User: The target is PasT (RatA), the ribosome association toxin of the RatAB toxin-antitoxin module.

Target sequence: MSSISRQAVVPYTPQEMFDLVNDVESYPRFLPGCRSAAVLERGDDEVKASVELAKGAVRKSFTTRNRLQRHKMIEMRLVEGPFRQLEGFWRFDALEDGRTRVALDLDFEFSSRLVRAVVGPVFHQVANSLVEAFVRRAREVYGVR

Starting antibody Fv, heavy (HC) and light (LC) chains each numbered sequentially: VH: QVQLTESGPGLVAPSQSLSITCTVSGFSLTDYGVHWVRQPPGKGLEWLVVIYVPGNTDYNSALKSRLSISKDNSKSQVFLKMNSLQTDDTAMYYCARGTDMAYWGQGTTLTVSS VL: DIELTQSPATLSVTPGDSVSLSCRASQSVSKELHWYQQKSHESPRLLIKYANELASGIPSRFSGSGSGTDFTLSINSVETEDFGMYFCQQGHSAPLTFGGGTKLEIK

Here is the predicted structure of the unmutated complex.
Amino acid sequence: MSSISRQAVVPYTPQEMFDLVNDVESYPRFLPGCRSAAVLERGDDEVKASVELAKGAVRKSFTTRNRLQRHKMIEMRLVEGPFRQLEGFWRFDALEDGRTRVALDLDFEFSSRLVRAVVGPVFHQVANSLVEAFVRRAREVYGVR
Amino acid sequence: QVQLTESGPGLVAPSQSLSITCTVSGFSLTDYGVHWVRQPPGKGLEWLVVIYVPGNTDYNSALKSRLSISKDNSKSQVFLKMNSLQTDDTAMYYCARGTDMAYWGQGTTLTVSS
Amino acid sequence: DIELTQSPATLSVTPGDSVSLSCRASQSVSKELHWYQQKSHESPRLLIKYANELASGIPSRFSGSGSGTDFTLSINSVETEDFGMYFCQQGHSAPLTFGGGTKLEIK
């Protein structure tokens, strides 16, 4: 069982940051190691999404079911992929000074030692850089603040 | 293939207005902001203005009273206007994509002369 | 406005030499510092983004370092195509600003 926990305080609103993270189809444009991404099903408060990670010859996809509390949080649970388990949690907390705390918590376990050896490096690289990648994306989309 | 192309009048008289257009391809103005930067002959680069994805803007503080920027997402065009031109506004004018300005147009020359 | 001061103004070298170019910010820009090359009659070309990340398509002889106020662009074994102007740019605070440039010329 592995865990990743990252956060940043940003000068964007919870809505702005939530909207970036929830726009899964945009991920290949700016996330290193993300080759493709698709929304498979979309409901009012739920999104089923697939993400393909690639580095060199390694290409692996996984699918999550994301439950939404709009502008506050996104809960991600594994549907299919090279994991025994994967769950994640985005939070978007408004601060009193008008900034937002963006936090990501991931808990995961790969399906085997072989899968961990092959997929682990690219997954760890992408996962550890996610919050920073979205902060840079926010600056690109919404501007320097 | 990302491309930006500037087009403008080339020669304009003092006190008149500049209007130049940046036409983009290979990306959407709904995904990236576009900046304007100028370079007087033989001199350095001066950042002018940006329009971001939702349409909000930041301006060079010294030039803010004379500049405006707008865009048409469906035409893939960004429009720069500068009023009250003087001879020291003579420069190459570039548009560039993104805050890290990874992609630049070839530039269009503006000469302000009587 | 954040002022960027580049030094030296001109650097004369022989191909094969290794060089370092300096950019100093008047206040912290964190890692929001980018480096560009501009050759005569050409548009600027991004070399380094976020202080130390090599831009797509740029040779590995280019590297960047620094954070806060002091930044360095390094060229290991200068090649003839490397001669030209080099600018730093901060993306930390509006208005965005460029340094005055360093000219890299053949000795």

Advisor: Every structure and binding outcome here is predicted, not measured.

User: Explain what LC Tyr50→Phe with LC Ala94→Ser does to binding.

Advisor: The pair is predicted to impair binding severely. In the parent, LC Tyr50 rests against target Arg136, and LC Ala94 only grazes target Val144. The swaps remove one hydroxyl and add another, but this design has no reliable pose to show which matters. The parent stays.

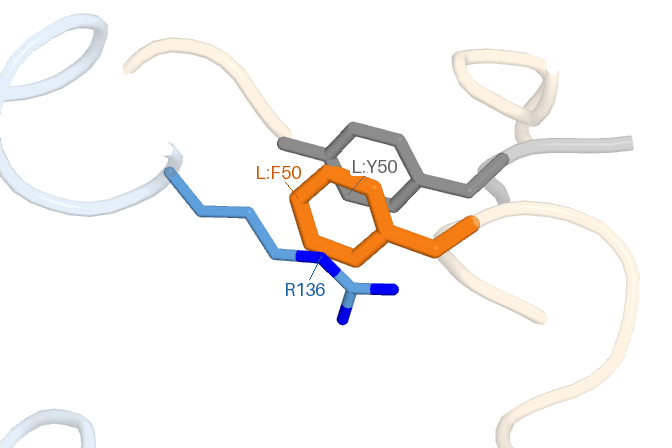
LC Tyr50→Phe beside target Arg136, with the old side chain gray, the new one orange and target residues blue. The close-ups each come from a single predicted structure, whose polar contacts are dashed; the text counts only contacts that most of the models share.

User: Real talk, are HC Val53→Phe, LC Tyr50→Ala and LC Ser93→His bad news?

Advisor: Yes, predicted binding suffers badly, so they are dropped. HC Val53 nestles against target Val141, their backbones hydrogen-bonded, while LC Ser93 just brushes target Val144. Phenylalanine may crowd the first site, and alanine removes the ring lying against target Arg136. Without a trustworthy pose, neither can be singled out.

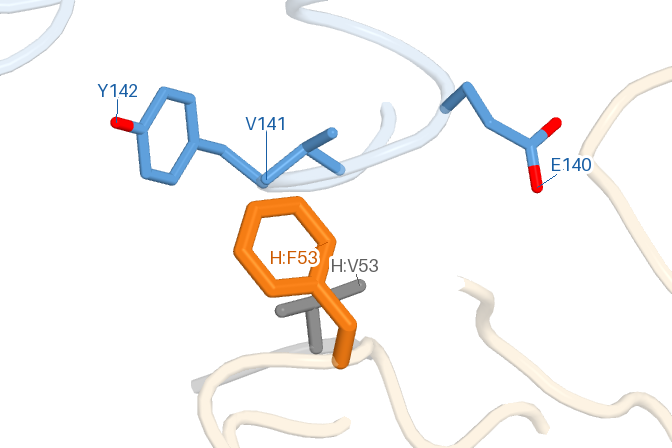
HC Val53→Phe, laid onto the parent's pose, near target Glu140, Val141 and Tyr142.

User: If HC Tyr52→Val were adopted, would it be worth keeping?

Advisor: Yes, predicted binding improves, making this the new parent. The tyrosine, in CDR-H2, touches target Tyr142 and Gly143. Valine reaches only Tyr142, and HC Asn56 loses its hydrogen bond to that residue's backbone. These contacts don't explain the gain.

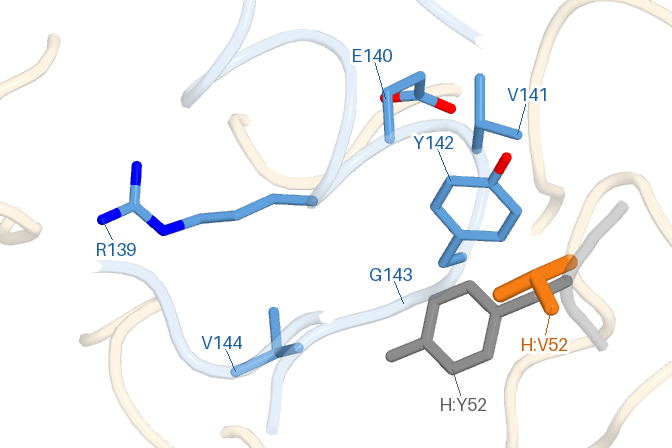
HC Tyr52→Val beside target residues Arg139 through Val144.

User: Is HC Thr99→Leu with LC Gly91→Asp worth synthesizing for tighter binding?

Advisor: Likely so: modelled binding improves, and both swaps carry forward. In CDR-H3, leucine keeps threonine's backbone hydrogen bond to target Glu140 and adds packing against target Arg139 and Val144. In CDR-L3, where glycine makes only glancing contact, aspartate gains a salt bridge and a backbone hydrogen bond to Arg139. Arginine offers both a greasy stem and a charged tip, so either swap could help.

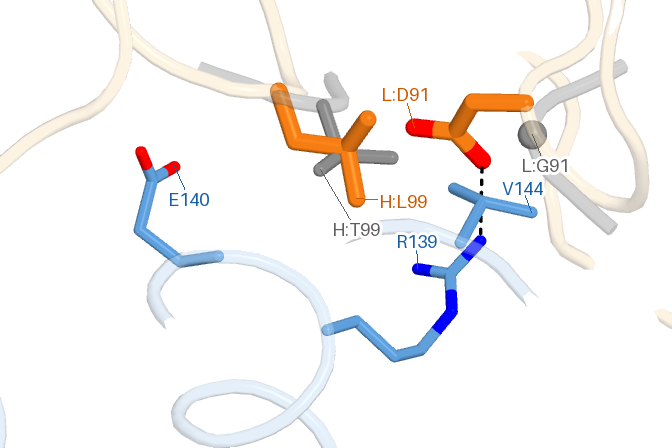
HC Thr99→Leu and LC Gly91→Asp with target Arg139, Glu140 and Val144.

User: Predict how HC Gly33→Ala, Val52→Tyr and Pro54→Lys together affect complex formation.

Advisor: It is predicted to be favoured, and this design becomes the parent. HC Ala33 keeps glycine's backbone hydrogen bond to target Glu140 and adds packing there. The restored HC Tyr52 trades valine's contact with target Tyr142 for Glu140, Gly143 and Val144, hydrogen-bonding to the Val144 backbone. HC Lys54 retains proline's contact with Tyr142, touches target Val141 and bonds to it backbone to backbone, plausibly through the amide hydrogen that proline lacks.

Nearby, HC Val53 shifts its backbone bond from Val141 to Glu140, HC Asn56 regains its bond, and HC Tyr32 stops leaning on Glu140. The loop seems to reseat against the target helix's end, though no single swap can take the credit.

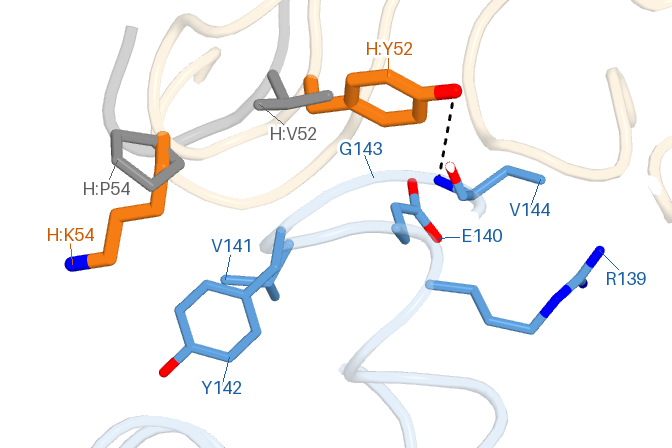
HC Val52→Tyr and Pro54→Lys beside target residues Arg139 through Val144.

User: What do HC Asp31→Glu, HC Asp58→Tyr and LC Glu32→Ile do to binding?

Advisor: They weaken predicted binding sharply and are discarded. In the parent, HC Asp31 forms a salt bridge with target Arg29 and a backbone hydrogen bond to target Arg137. LC Glu32 pairs with target Arg139, and HC Asp58 skims target Val144. Lengthening one acid and removing two could upset charge pairing, but no dependable pose emerges to assign blame.

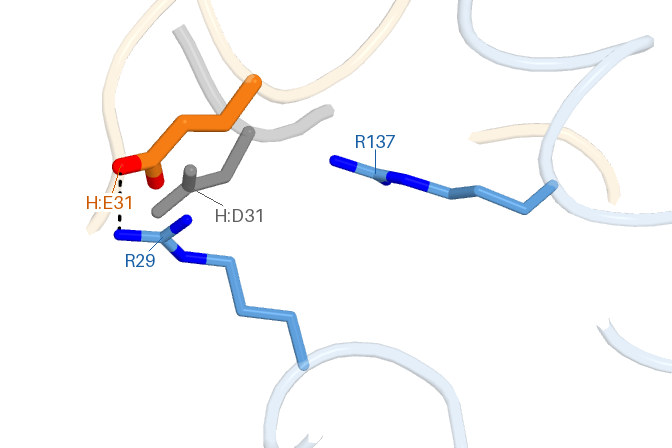
HC Asp31→Glu near target Arg29 and Arg137.

User: Is HC Val53→Tyr bad news for binding?

Advisor: Yes, predicted binding falls steeply, so valine stays. Tyrosine still touches target Val141 but loses valine's packing and backbone bond with target Glu140. HC Lys54 also loses its bond to Val141 and its contact with target Tyr142, and HC Tyr52 leaves target Val144. The ring probably pushes the loop out of place.

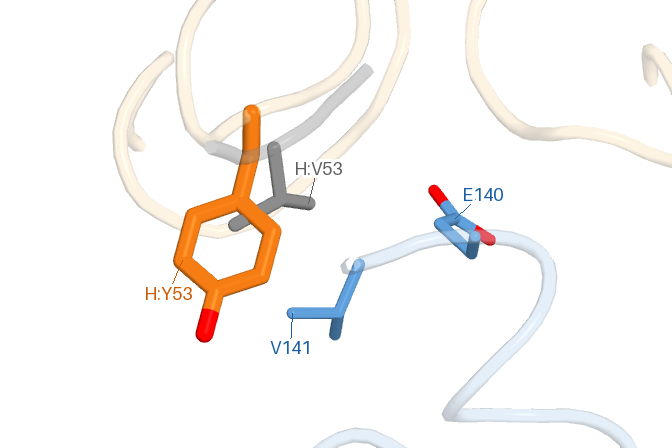
HC Val53→Tyr beside target Glu140 and Val141.

User: Would HC Val53→Arg with LC Ala94→Trp be worth keeping?

Advisor: No, computed binding declines drastically. A long, charged side chain replaces the compact valine against target Glu140 and Val141, while a large ring replaces an alanine near target Val144. Crowding at either site is plausible, but there is no credible pose to check.

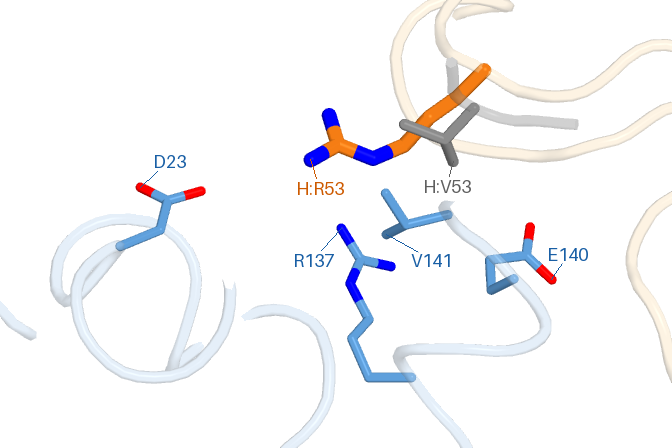
HC Val53→Arg near target Asp23, Arg137, Glu140 and Val141.

User: Is LC Asp91→Ser worth making if I want tighter binding?

Advisor: No, it is predicted to bind worse, so aspartate stays. Serine loses both the salt bridge and the backbone bond to target Arg139. HC Ala33, Tyr52 and Leu99 also stop packing against target Glu140, suggesting that the aspartate steadies the interface beyond its own contacts.

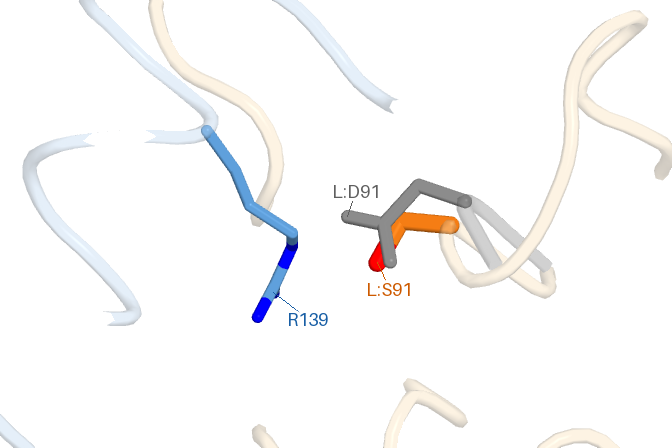
LC Asp91→Ser beside target Arg139.

User: Predict the effect of HC Val53→Ile on complex formation.

Advisor: It is expected to be about unaffected, and the parent stands. Isoleucine keeps the backbone bond to target Glu140 and the packing on Glu140 and Val141. Branched like valine and just one carbon larger, it apparently fits where tyrosine does not.

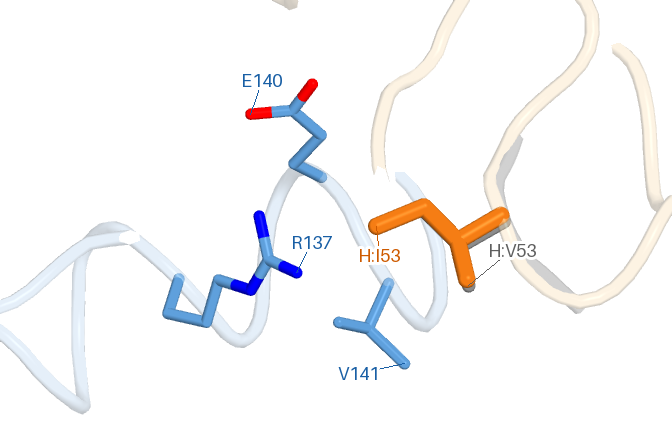
HC Val53→Ile near target Arg137, Glu140 and Val141.

User: Explain what HC Asp58→Ser with LC Asp91→Ile does.

Advisor: It impairs predicted binding and is set aside. HC Ser58 gives up a faint contact with target Val144. LC Ile91 keeps the backbone bond to target Arg139 but cannot form the salt bridge. HC Ala33 and Leu99 slip off target Glu140, and HC Tyr52 off Val144. Given the serine result at LC 91, losing that charge is the likelier cause.

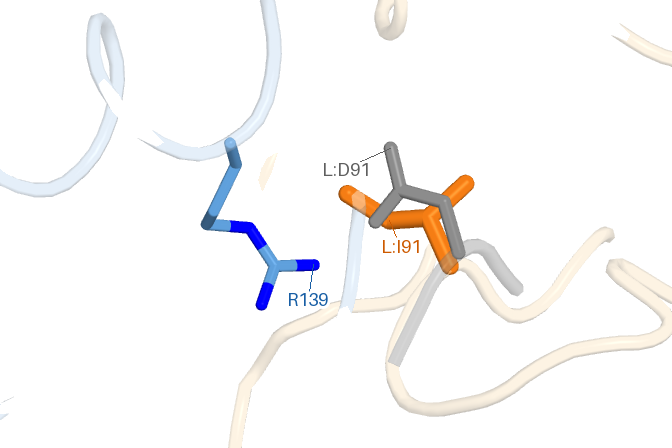
LC Asp91→Ile beside target Arg139.

User: Real talk, are LC Glu32→Phe, Asn52→Ser and His92→Tyr bad news?

Advisor: No, the prediction is neutral, and the parent remains. LC Phe32 lies against target Arg139 without glutamate's salt bridge, and LC Tyr50 loses a hydrogen bond to that arginine. LC 52 makes no lasting contact either way, and LC 92 stays peripheral. A ring against arginine may offset the losses.

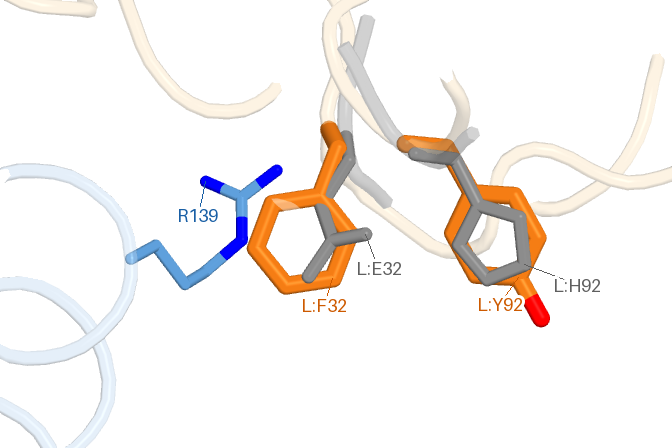
LC His92→Tyr and Glu32→Phe near target Arg139.

User: Would LC Glu32→Thr be worth adopting?

Advisor: Not especially; modelled binding barely changes. Threonine loses the salt bridge and hardly reaches target Arg139, so no compensating ring seems needed. This charge looks dispensable, perhaps because LC Asp91 already pairs with that arginine.

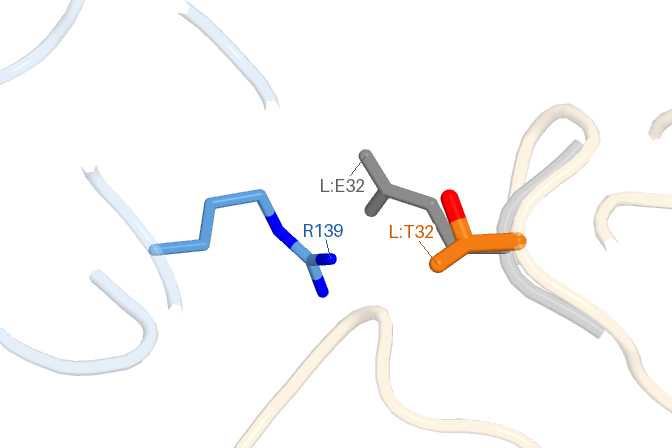
LC Glu32→Thr beside target Arg139.

User: Is a design with HC Leu99→Met, LC Glu32→Tyr and LC His92→Asp worth synthesizing?

Advisor: Probably not; predicted binding looks unchanged, so the parent is kept. HC Met99 still packs against target Arg139 and Glu140 but loses leucine's backbone bond and its contact with target Val144. LC Tyr32 touches Arg139 without a salt bridge, and LC Asp92 remains marginal. HC Tyr52 leaves Val144, and LC Tyr50 loses its bond to Arg139. The contacts don't explain why these losses cost so little.

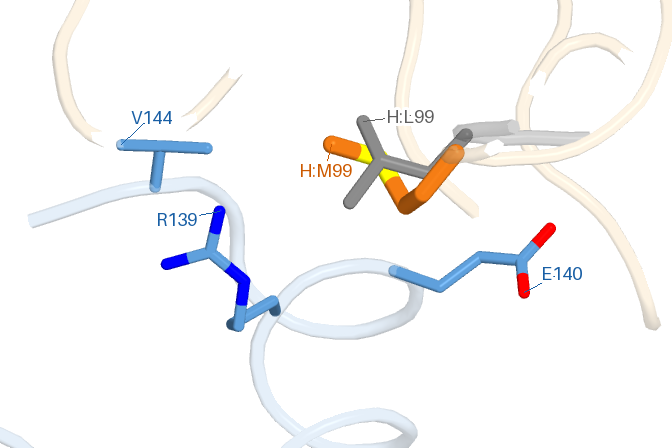
HC Leu99→Met with target Arg139, Glu140 and Val144.

User: Which design is best overall?

Advisor: The one carrying HC Gly33→Ala, HC Pro54→Lys, HC Thr99→Leu and LC Gly91→Asp, with HC Tyr52 restored. It is predicted to bind far better than the start, with a confidently modelled interface.

Its sequence: VH: QVQLTESGPGLVAPSQSLSITCTVSGFSLTDYAVHWVRQPPGKGLEWLVVIYVKGNTDYNSALKSRLSISKDNSKSQVFLKMNSLQTDDTAMYYCARGLDMAYWGQGTTLTVSS VL: DIELTQSPATLSVTPGDSVSLSCRASQSVSKELHWYQQKSHESPRLLIKYANELASGIPSRFSGSGSGTDFTLSINSVETEDFGMYFCQQDHSAPLTFGGGTKLEIK

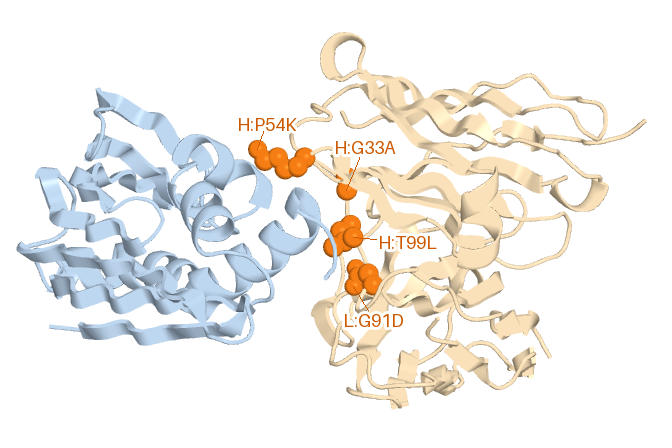
The whole final complex, target pale blue and binder pale orange, with side chains that differ from the start as orange spheres.

User: What does this target want from a binder?

Advisor: The predictions favour gripping the end of its C-terminal helix and the tail beyond, Arg136 through Val144. Target Arg139 prefers an acid at LC 91, with leucine or methionine packing alongside at HC 99. Target Glu140 and Val141 suit a compact, branched hydrophobe at HC 53 and backbone hydrogen bonds from HC 33, 53 and 54. HC Ala33, Tyr52 and Lys54 are supported only as a set.

At the flanks, the best model pairs HC Asp31 with target Arg29, and LC Tyr50 and Glu53 with target Arg136, though none is tested alone. LC 32 tolerates varied side chains. The predictions argue against bulky rings at HC 53 and against losing the charge at LC 91, and more tentatively against arginine at HC 53 or replacing LC Tyr50.